The target is an isochorismatase-like domain-containing protein.

Target sequence: MKALIIIDMVNDLVSGVLANEKYANEIIPSIQRLIENARKNPTEWLIVYSNDAHKEDDREMKVWGKHAMEGTEGAQVIDSLKPMDTDNEIISPKRFYGAFDLTGLGEIFEKRGGVTEVVLVGQHTHCCVRHTAYGAFMRGYEIKVPSDGVCVFDGIDNQAALDYLKNIYGATITTTDNILNNL

Starting binder, a 72-residue minibinder: NDEDLPPSDRRALAKLQEIARHWAESDRGLPALARHLARRLERLLRDYGVTDPSVRRRFRRAIRELERAARQ

The predicted pose of the binder on its target:
Amino acid sequence: MKALIIIDMVNDLVSGVLANEKYANEIIPSIQRLIENARKNPTEWLIVYSNDAHKEDDREMKVWGKHAMEGTEGAQVIDSLKPMDTDNEIISPKRFYGAFDLTGLGEIFEKRGGVTEVVLVGQHTHCCVRHTAYGAFMRGYEIKVPSDGVCVFDGIDNQAALDYLKNIYGATITTTDNILNNL
Amino acid sequence: NDEDLPPSDRRALAKLQEIARHWAESDRGLPALARHLARRLERLLRDYGVTDPSVRRRFRRAIRELERAARQ
Repeated sequence: MKALIIIDMVNDLVSGVLANEKYANEIIPSIQRLIENARKNPTEWLIVYSNDAHKEDDREMKVWGKHAMEGTEGAQVIDSLKPMDTDNEIISPKRFYGAFDLTGLGEIFEKRGGVTEVVLVGQHTHCCVRHTAYGAFMRGYEIKVPSDGVCVFDGIDNQAALDYLKNIYGATITTTDNILNNL
Repeated sequence: NDEDLPPSDRRALAKLQEIARHWAESDRGLPALARHLARRLERLLRDYGVTDPSVRRRFRRAIRELERAARQ
């Protein structure tokens, strides 16, 4: 079984207090195509929305200030990617950068027929995507990252962040088209 | 007169005001946030092609404030 992990495509990180519209908007069409494919193949794919859902005492508050606070509009997935109430879709709130960090997601993957491959999309390639890739790496999952499905923010080189994932975690850097064609 | 600004300058000004409000609501002692917002304002000033001198001065003042905060 494969998991599409959609990382931090939430209102506060796209258009809200920590907006990244320039880069986040560019990856939305690729993520939409991957979601559509996963929904058409519910026996082969899990869809995981890995979203910041912070509390005021979270360590990130000392770095970024309040953003994507649990229970607020800022923590909700953007409308164009909104979850559906289907059996193969999971909303996985997180208080740290990585999708596996104290979220129980690894246990869910073992229960759901044994996930063996993750496709990581969303933001940011150098931060939450990178730390999620580490979580997958230590669990032995195959890691695919479509370069057109991830983004950084201002001042960060996306290619350098992708190279890190490839060279350090053995991630396959690919494209949305290749994934959709089973390549 | 904001009403007489080119449309792109008005949009840029609205974004500056939003970022300034967010910074004012923050602890203002967060160097990483300040650096991020400064870089974001620099890009917005460039990408919107702001021509009005008053709007450009407001952007540069905000960027300098954020850069000072980023060094702390």

The site spans three stretches of the target: Ser15 to Tyr23, Met61 to Lys66, and the loop from Phe153 to Gly155. It offers the aromatic rings of Trp64 and Phe153 alongside charged residues such as Glu21, Lys22 and Asp154. The binder meets it with its first two helices and the loop between them. All structures and binding outcomes described here are computational estimates, and none has been measured. Each candidate is compared with the parent, the best design up to that point, from which it is made.

## Candidate 1: Glu18Ala + Leu33Phe

Binder Glu18, in the first helix, only grazes target Ser15. Leu33, in the second, rests against target Trp64 and forms a backbone hydrogen bond with Val63. The variant is predicted to bind less tightly than the parent.

The binder shifts, and Ala18 makes no lasting contact. Phe33 reaches target Leu18, Trp64 and Phe153, but the Val63 bond disappears. Although binder His22 gains contacts, Lys15 loses its salt bridge to target Glu21, and Leu30 leaves target Lys62. The larger ring may displace the binder, but the two swaps cannot be separated.

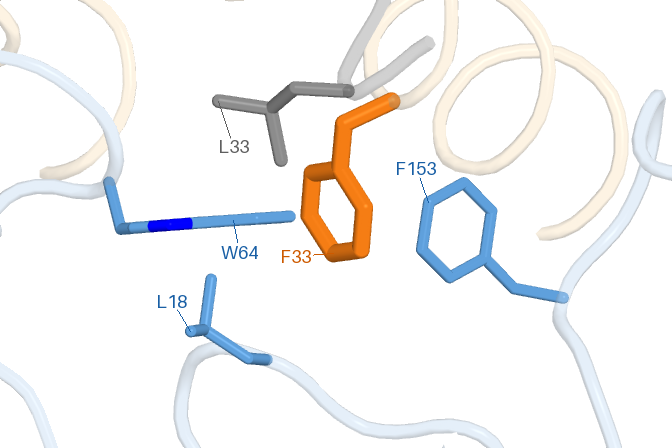
Leu33Phe near target Leu18, Trp64 and Phe153, with the old binder laid onto the new pose, the old side chain gray, the new one orange and target residues blue. Throughout, dashed lines are the polar contacts of just the one model drawn; the text follows the consensus of the predictions, so the two can differ.

## Candidate 2: His36Trp + Arg40Leu

In the binder's second helix, His36 lies against target Trp64 and Phe153, and Arg40 against Ala19. These swaps are predicted to be detrimental to binding, and no reliable pose emerges. Tryptophan may crowd the target's rings, or leucine may suit the polar surroundings of position 40 poorly.

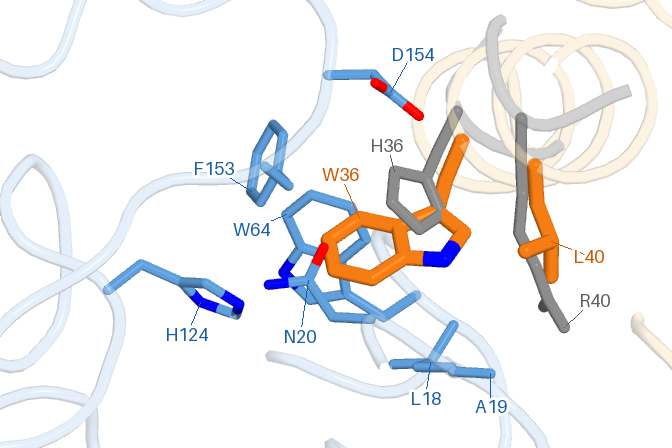
His36Trp + Arg40Leu, with target residues including Ala19, Trp64 and Phe153.

## Candidate 3: Leu66Tyr

Binder Leu66, in the third helix, has no persistent contact with the target. With Leu66Tyr, the modelled association seems to hold. Tyr66 also stays clear of the interface, which probably explains the tolerance. Binder His22 gains a hydrogen bond to the target's Trp64 backbone, but the parent is retained.

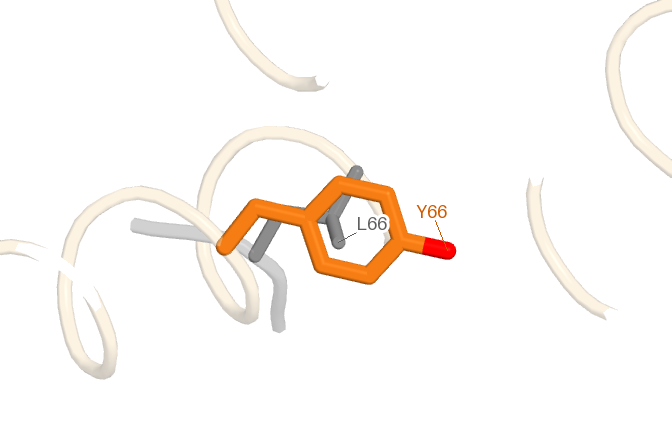
Leu66Tyr, with no target residue near enough to be drawn.

## Candidate 4: His22Asn + Leu30Ala

Binder His22, in the first helix, touches target Val17, while Leu30, in the loop, leans on target Lys62. This variant is expected to bind more weakly than the parent and cannot be placed with confidence. Both swaps shrink a contacting side chain, so lost packing at either position is a plausible cause.

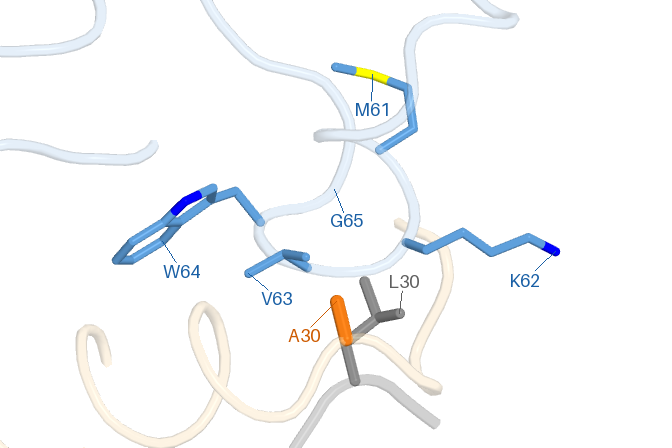
Leu30Ala beside target Met61 to Gly65.

## Candidate 5: Leu30Val + Leu33Glu

These two binder leucines meet the target stretch from Lys62 to Trp64. Replacing them is predicted to be severely detrimental, leaving no dependable pose. Valine shortens the reach toward Lys62, and glutamate brings a charge to the nonpolar face of Trp64. Either could account for the loss.

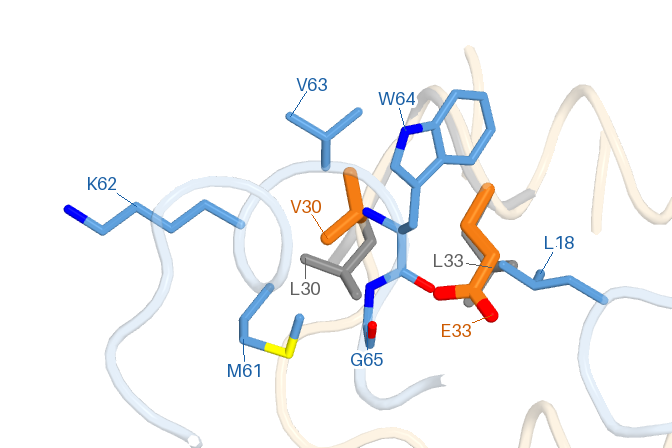
Leu30Val + Leu33Glu laid onto the earlier design's pose, near target Leu18 and Met61 to Gly65.

## Candidate 6: Leu30Ile

Here the binder's Leu30, which contacts target Lys62, changes alone to its isomer. The modelled association seems to deteriorate sharply, and the binder's placement becomes uncertain. Since size and hydrophobicity are nearly unchanged, shape probably matters: isoleucine branches at the beta carbon, next to the backbone, and may disturb the loop or fit poorly against the lysine.

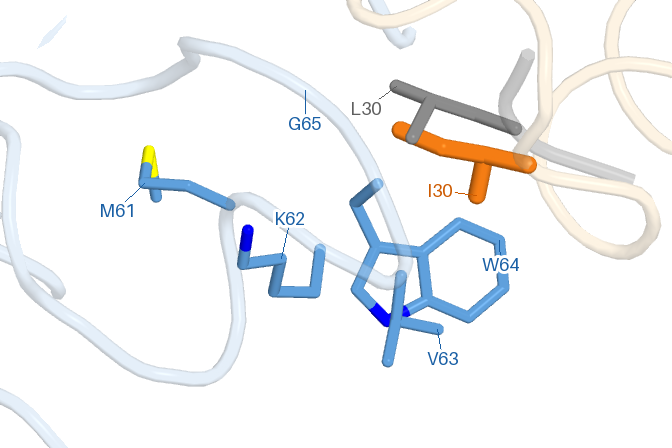
Leu30Ile beside target Lys62, Val63 and Trp64.

## Candidate 7: Leu33Ile

The same swap is made at binder Leu33, which contacts target Trp64 and the Val63 backbone. The variant is predicted to bind far less tightly than the parent, with no trustworthy pose. Beta branching is less favorable in a helix and may also hinder the close approach that a backbone hydrogen bond requires.

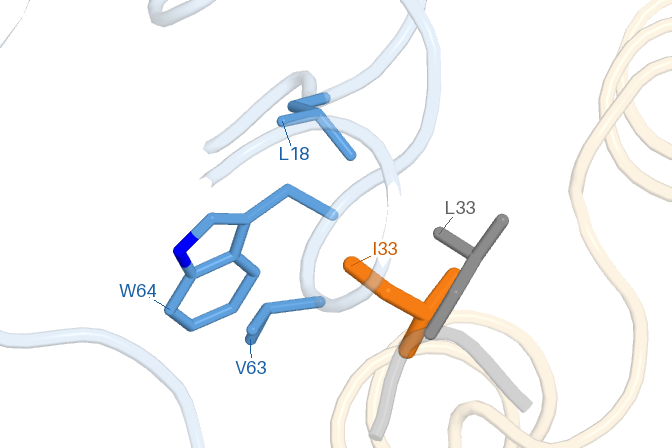
Leu33Ile with target Leu18, Val63 and Trp64.

## Candidate 8: His36Val + Arg43Gln

Binder His36 meets target Trp64 and Phe153. Two turns along the helix, Arg43 forms a salt bridge with target Asp154 and lies against the like-charged Lys22. The pair of swaps is predicted to be very harmful to binding, and no convincing complex results. Any relief of repulsion from Lys22 is apparently outweighed by losing the histidine ring, the salt bridge or both.

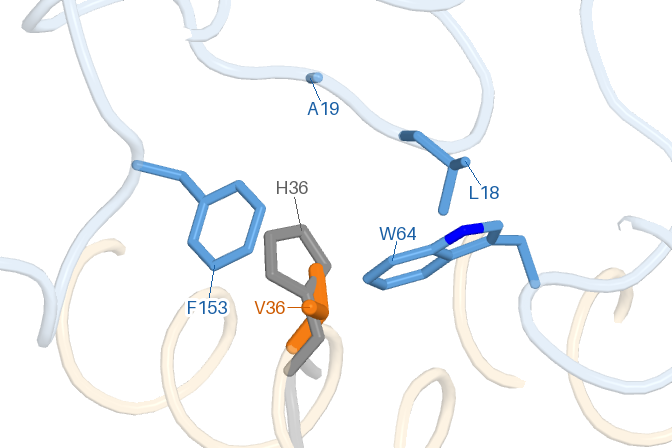
His36Val with target Leu18, Ala19, Trp64 and Phe153.

## Candidate 9: His22Tyr

Binder His22 rests on target Val17. With tyrosine in its place, the computed association seems to deteriorate.

Tyr22 keeps the Val17 contact and hydrogen-bonds to the backbone of target Trp64 and Lys66. Binder Arg40 also gains bonds to the backbone of target Gly16 and Val17, and Arg43 gains one to Tyr23. These contacts do not explain the decline, and they show that added hydrogen bonds need not improve a design.

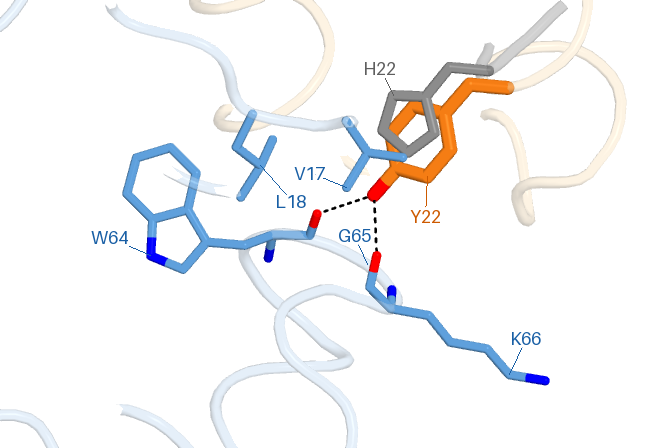
His22Tyr with target Val17, Leu18 and Trp64 to Lys66.

## Candidate 10: Asp27Pro + Ala38Gly

Neither Asp27, in the binder's loop, nor Ala38, in its second helix, touches the target consistently. The variant is predicted to bind much more weakly than the parent and has no well-defined pose. The cause may lie in the binder's own fold, since proline restricts a loop's backbone and glycine tends to destabilize a helix.

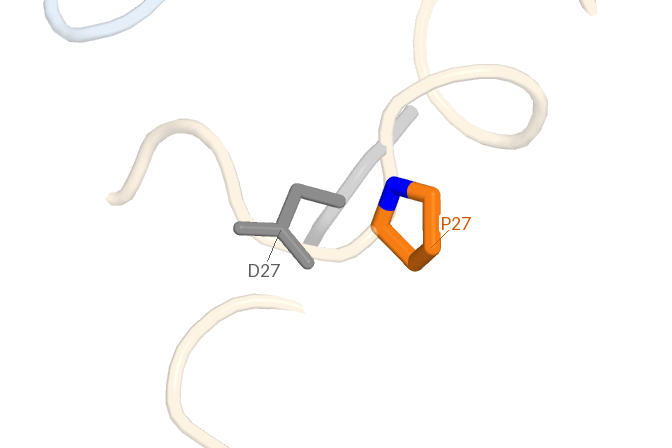
Asp27Pro laid onto the earlier design's pose, with no target residue close enough to appear.

## Candidate 11: Arg39Asp

Binder Arg39, in the second helix, lies against target Asp154 and Gly155. Reversing its charge is predicted to be neutral for binding, so the parent stays. Asp39 still touches Asp154 but no longer Gly155, and binder Arg40 gains a hydrogen bond to the target's Ala19 backbone. Arg39 makes no salt bridge in the parent, which may explain why its charge matters so little.

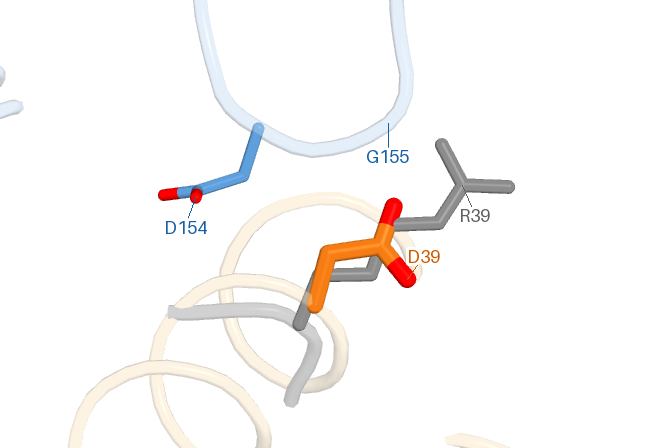
Arg39Asp beside target Asp154 and Gly155.

## Candidate 12: Arg40Tyr + Asp47Glu

Binder Arg40 contacts target Ala19, and Asp47, farther along the same helix, forms a salt bridge with target Lys22. With these swaps, the modelled association seems to improve, and the candidate becomes the parent.

Tyr40 lies against target Ala19 and Glu21 and hydrogen-bonds to the latter. Glu47 keeps the salt bridge and, being one carbon longer, also rests against Lys22. Binder His36 gains contact with target Leu18 and a bond to the Ala19 backbone. Both new side chains combine packing with a polar interaction, a likely source of the gain, though their shares are unknown.

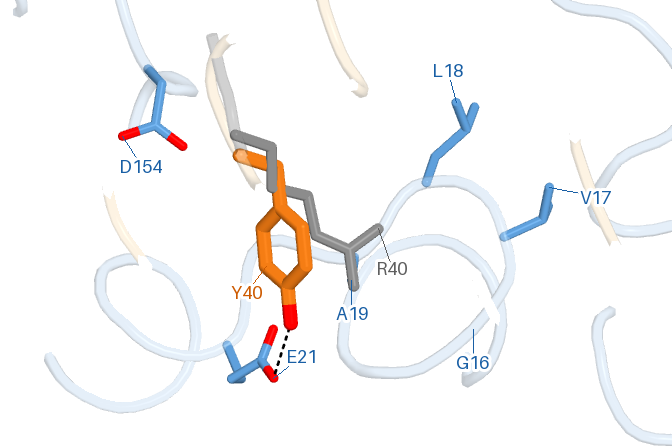
Arg40Tyr with target residues including Ala19, Glu21 and Asp154.

## Candidate 13: Tyr40Phe + Arg43Tyr

The parent's Tyr40 touches target Ala19 and bonds to Glu21, while Arg43 touches target Lys22 and pairs with Asp154. The variant is predicted to bind far less tightly, and its pose is unresolved. Phenylalanine lacks the hydroxyl for Glu21, and tyrosine lacks the charge for Asp154, so either missing polar link may be responsible.

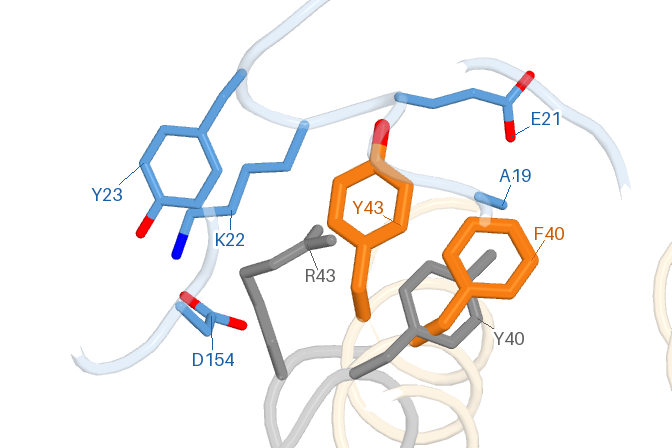
Tyr40Phe + Arg43Tyr with target Ala19, Glu21, Lys22, Tyr23 and Asp154.

## Candidate 14: Arg39Ser + Tyr40Arg

Binder Arg39 borders target Asp154 and Gly155, and Tyr40 engages Ala19 and Glu21. Together the swaps are predicted to be strongly detrimental, with no credible placement of the binder. The earlier tolerance of Asp39 points toward the loss of tyrosine. The starting design does adopt a pose with Arg40, however, so that loss alone may not explain so large an effect.

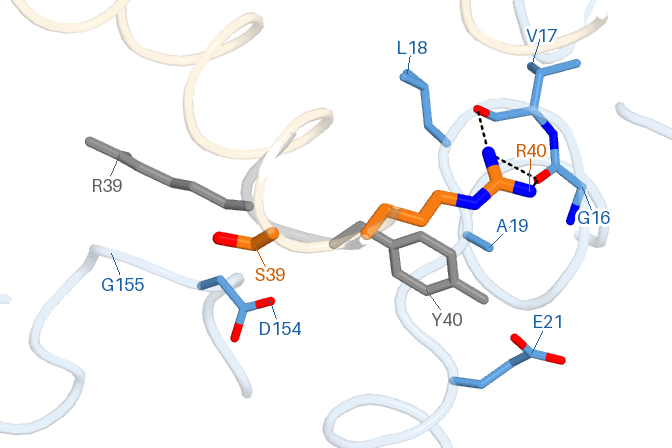
Arg39Ser + Tyr40Arg with target residues including Ala19, Glu21, Asp154 and Gly155.

## Candidate 15: Ala20Arg

Binder Ala20, in the first helix, makes no regular contact with the target. With Ala20Arg, the computed association seems unchanged, and the parent is kept. Arg20 finds no steady partner on the target either, so its added length and charge probably fall outside the interface.

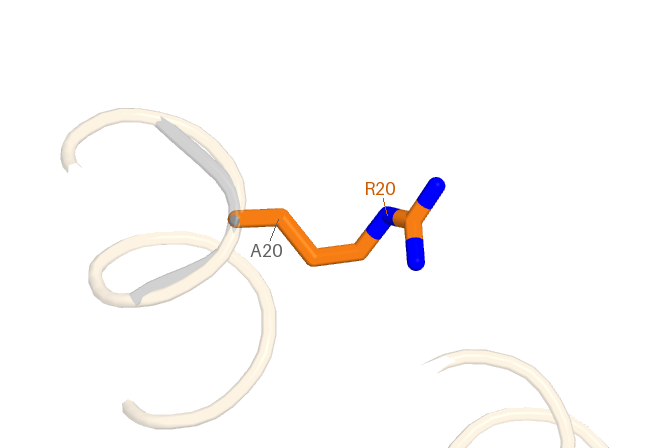
Ala20Arg, with no target residue in drawing range.

## Candidate 16: Ile19Tyr + Leu33Tyr

Binder Ile19, in the first helix, has no stable target contact, while Leu33 lies on target Trp64. The variant is expected to bind less tightly than the parent.

Tyr19 reaches target Val17 and Ala19 and bonds to the Gly16 backbone, and Tyr33 touches target Leu18 and Trp64. Meanwhile, binder Ala32, Arg43 and Glu47 lose their packing against target Val63, Asp154 and Lys22, respectively. As with Phe33, added bulk may unsettle the second helix, although Tyr19 could equally contribute.

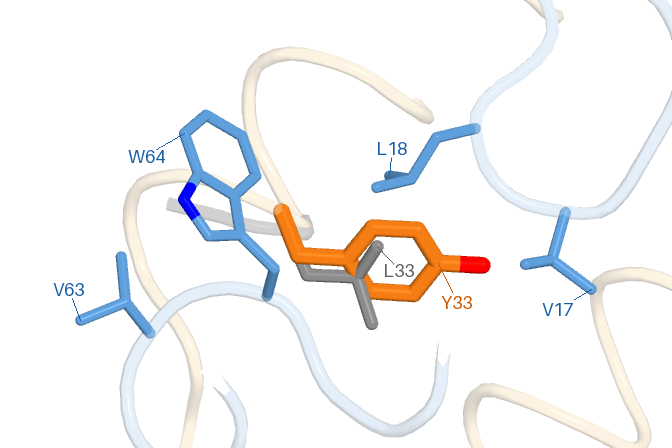
Leu33Tyr with target Val17, Leu18, Val63 and Trp64.

## Candidate 17: Glu18Leu

Binder Glu18 makes only glancing contact with target Ser15. Glu18Leu is predicted to be beneficial for binding, and this candidate becomes the parent.

The new leucine settles against target Gly16. Binder His22 gains contact with target Gly65 and a bond to the Trp64 backbone, His36 trades target Leu18 for Trp64, and Ala32 leaves Val63 and Trp64. Glycine leaves the target's backbone exposed, and a nonpolar side chain long enough to cover it plausibly suits this spot better than an unpaired charge.

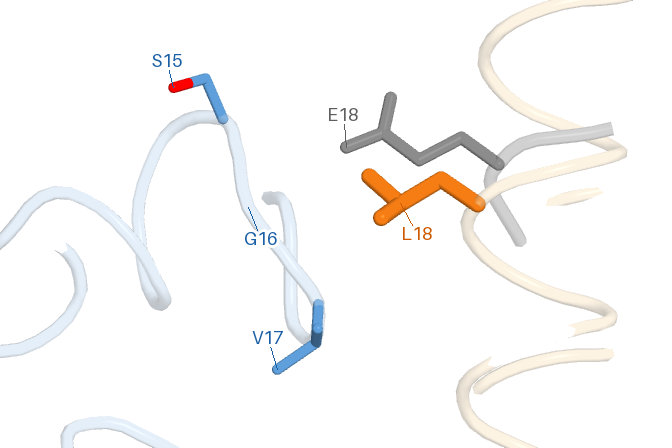
Glu18Leu beside target Ser15, Gly16 and Val17.

## Candidate 18: Leu30Glu

Binder Leu30 rests against target Lys62. With Leu30Glu, the modelled association seems to worsen. Glu30 touches target Val63 and forms no salt bridge with the lysine, while binder Leu33 loses its backbone bond to Val63. Leucine probably uses the hydrocarbon part of Lys62 and helps position the neighboring backbone, a role that an opposite charge does not fill.

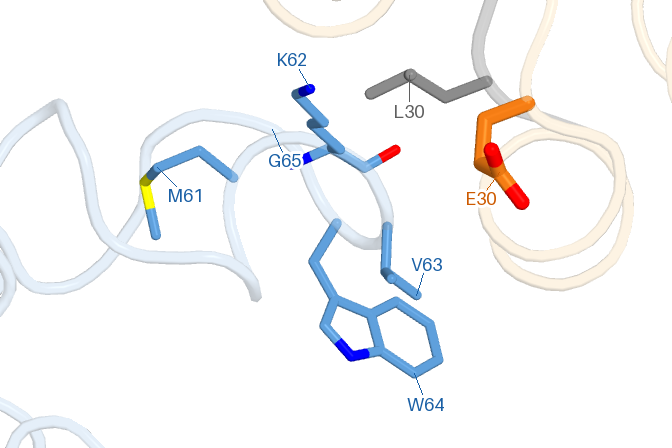
Leu30Glu beside target Met61 to Gly65.

## The resulting design

The best design is candidate 17, which carries Glu18Leu + Arg40Tyr + Asp47Glu. It is predicted to bind far better than the starting binder, and its interface is modelled with confidence.

Final sequence: NDEDLPPSDRRALAKLQLIARHWAESDRGLPALARHLARYLERLLREYGVTDPSVRRRFRRAIRELERAARQ

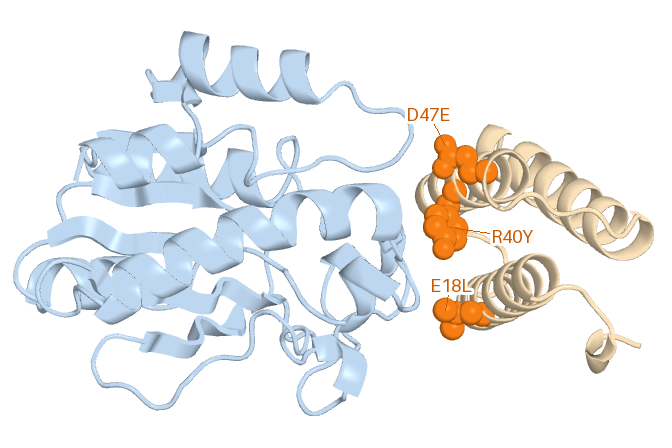
The whole final complex, with the target pale blue, the binder pale orange and the side chains that differ from the start as orange spheres.

## What the target wants from a binder

Against target Lys62 to Trp64, the predictions favor leucine at binder positions 30 and 33, with the backbone bond to Val63 intact. Even isoleucine fares badly at either position, and no smaller, charged or aromatic replacement tried there matches its parent. Histidine remains the preferred residue at position 36, against Trp64 and Phe153, though its alternatives were tested only in pairs.

Along the binder's first helix, the models favor leucine at 18 over target Gly16, and histidine at 22 against Val17 and Gly65, bonded to the Trp64 backbone. Lys15, which is never varied, pairs with target Glu21 and bonds to the Ser15 backbone. Along the second helix, they favor side chains that both pack and make a polar link: Tyr40 with target Ala19 and Glu21, Arg43 with Asp154, and Glu47 with Lys22.

Binder positions 20, 39 and 66 each tolerate a very different side chain without predicted gain. The predictions argue against stripping the second helix of its polar links, combining a loop proline with a helix glycine, and adding bulk for new contacts at the expense of those already in place.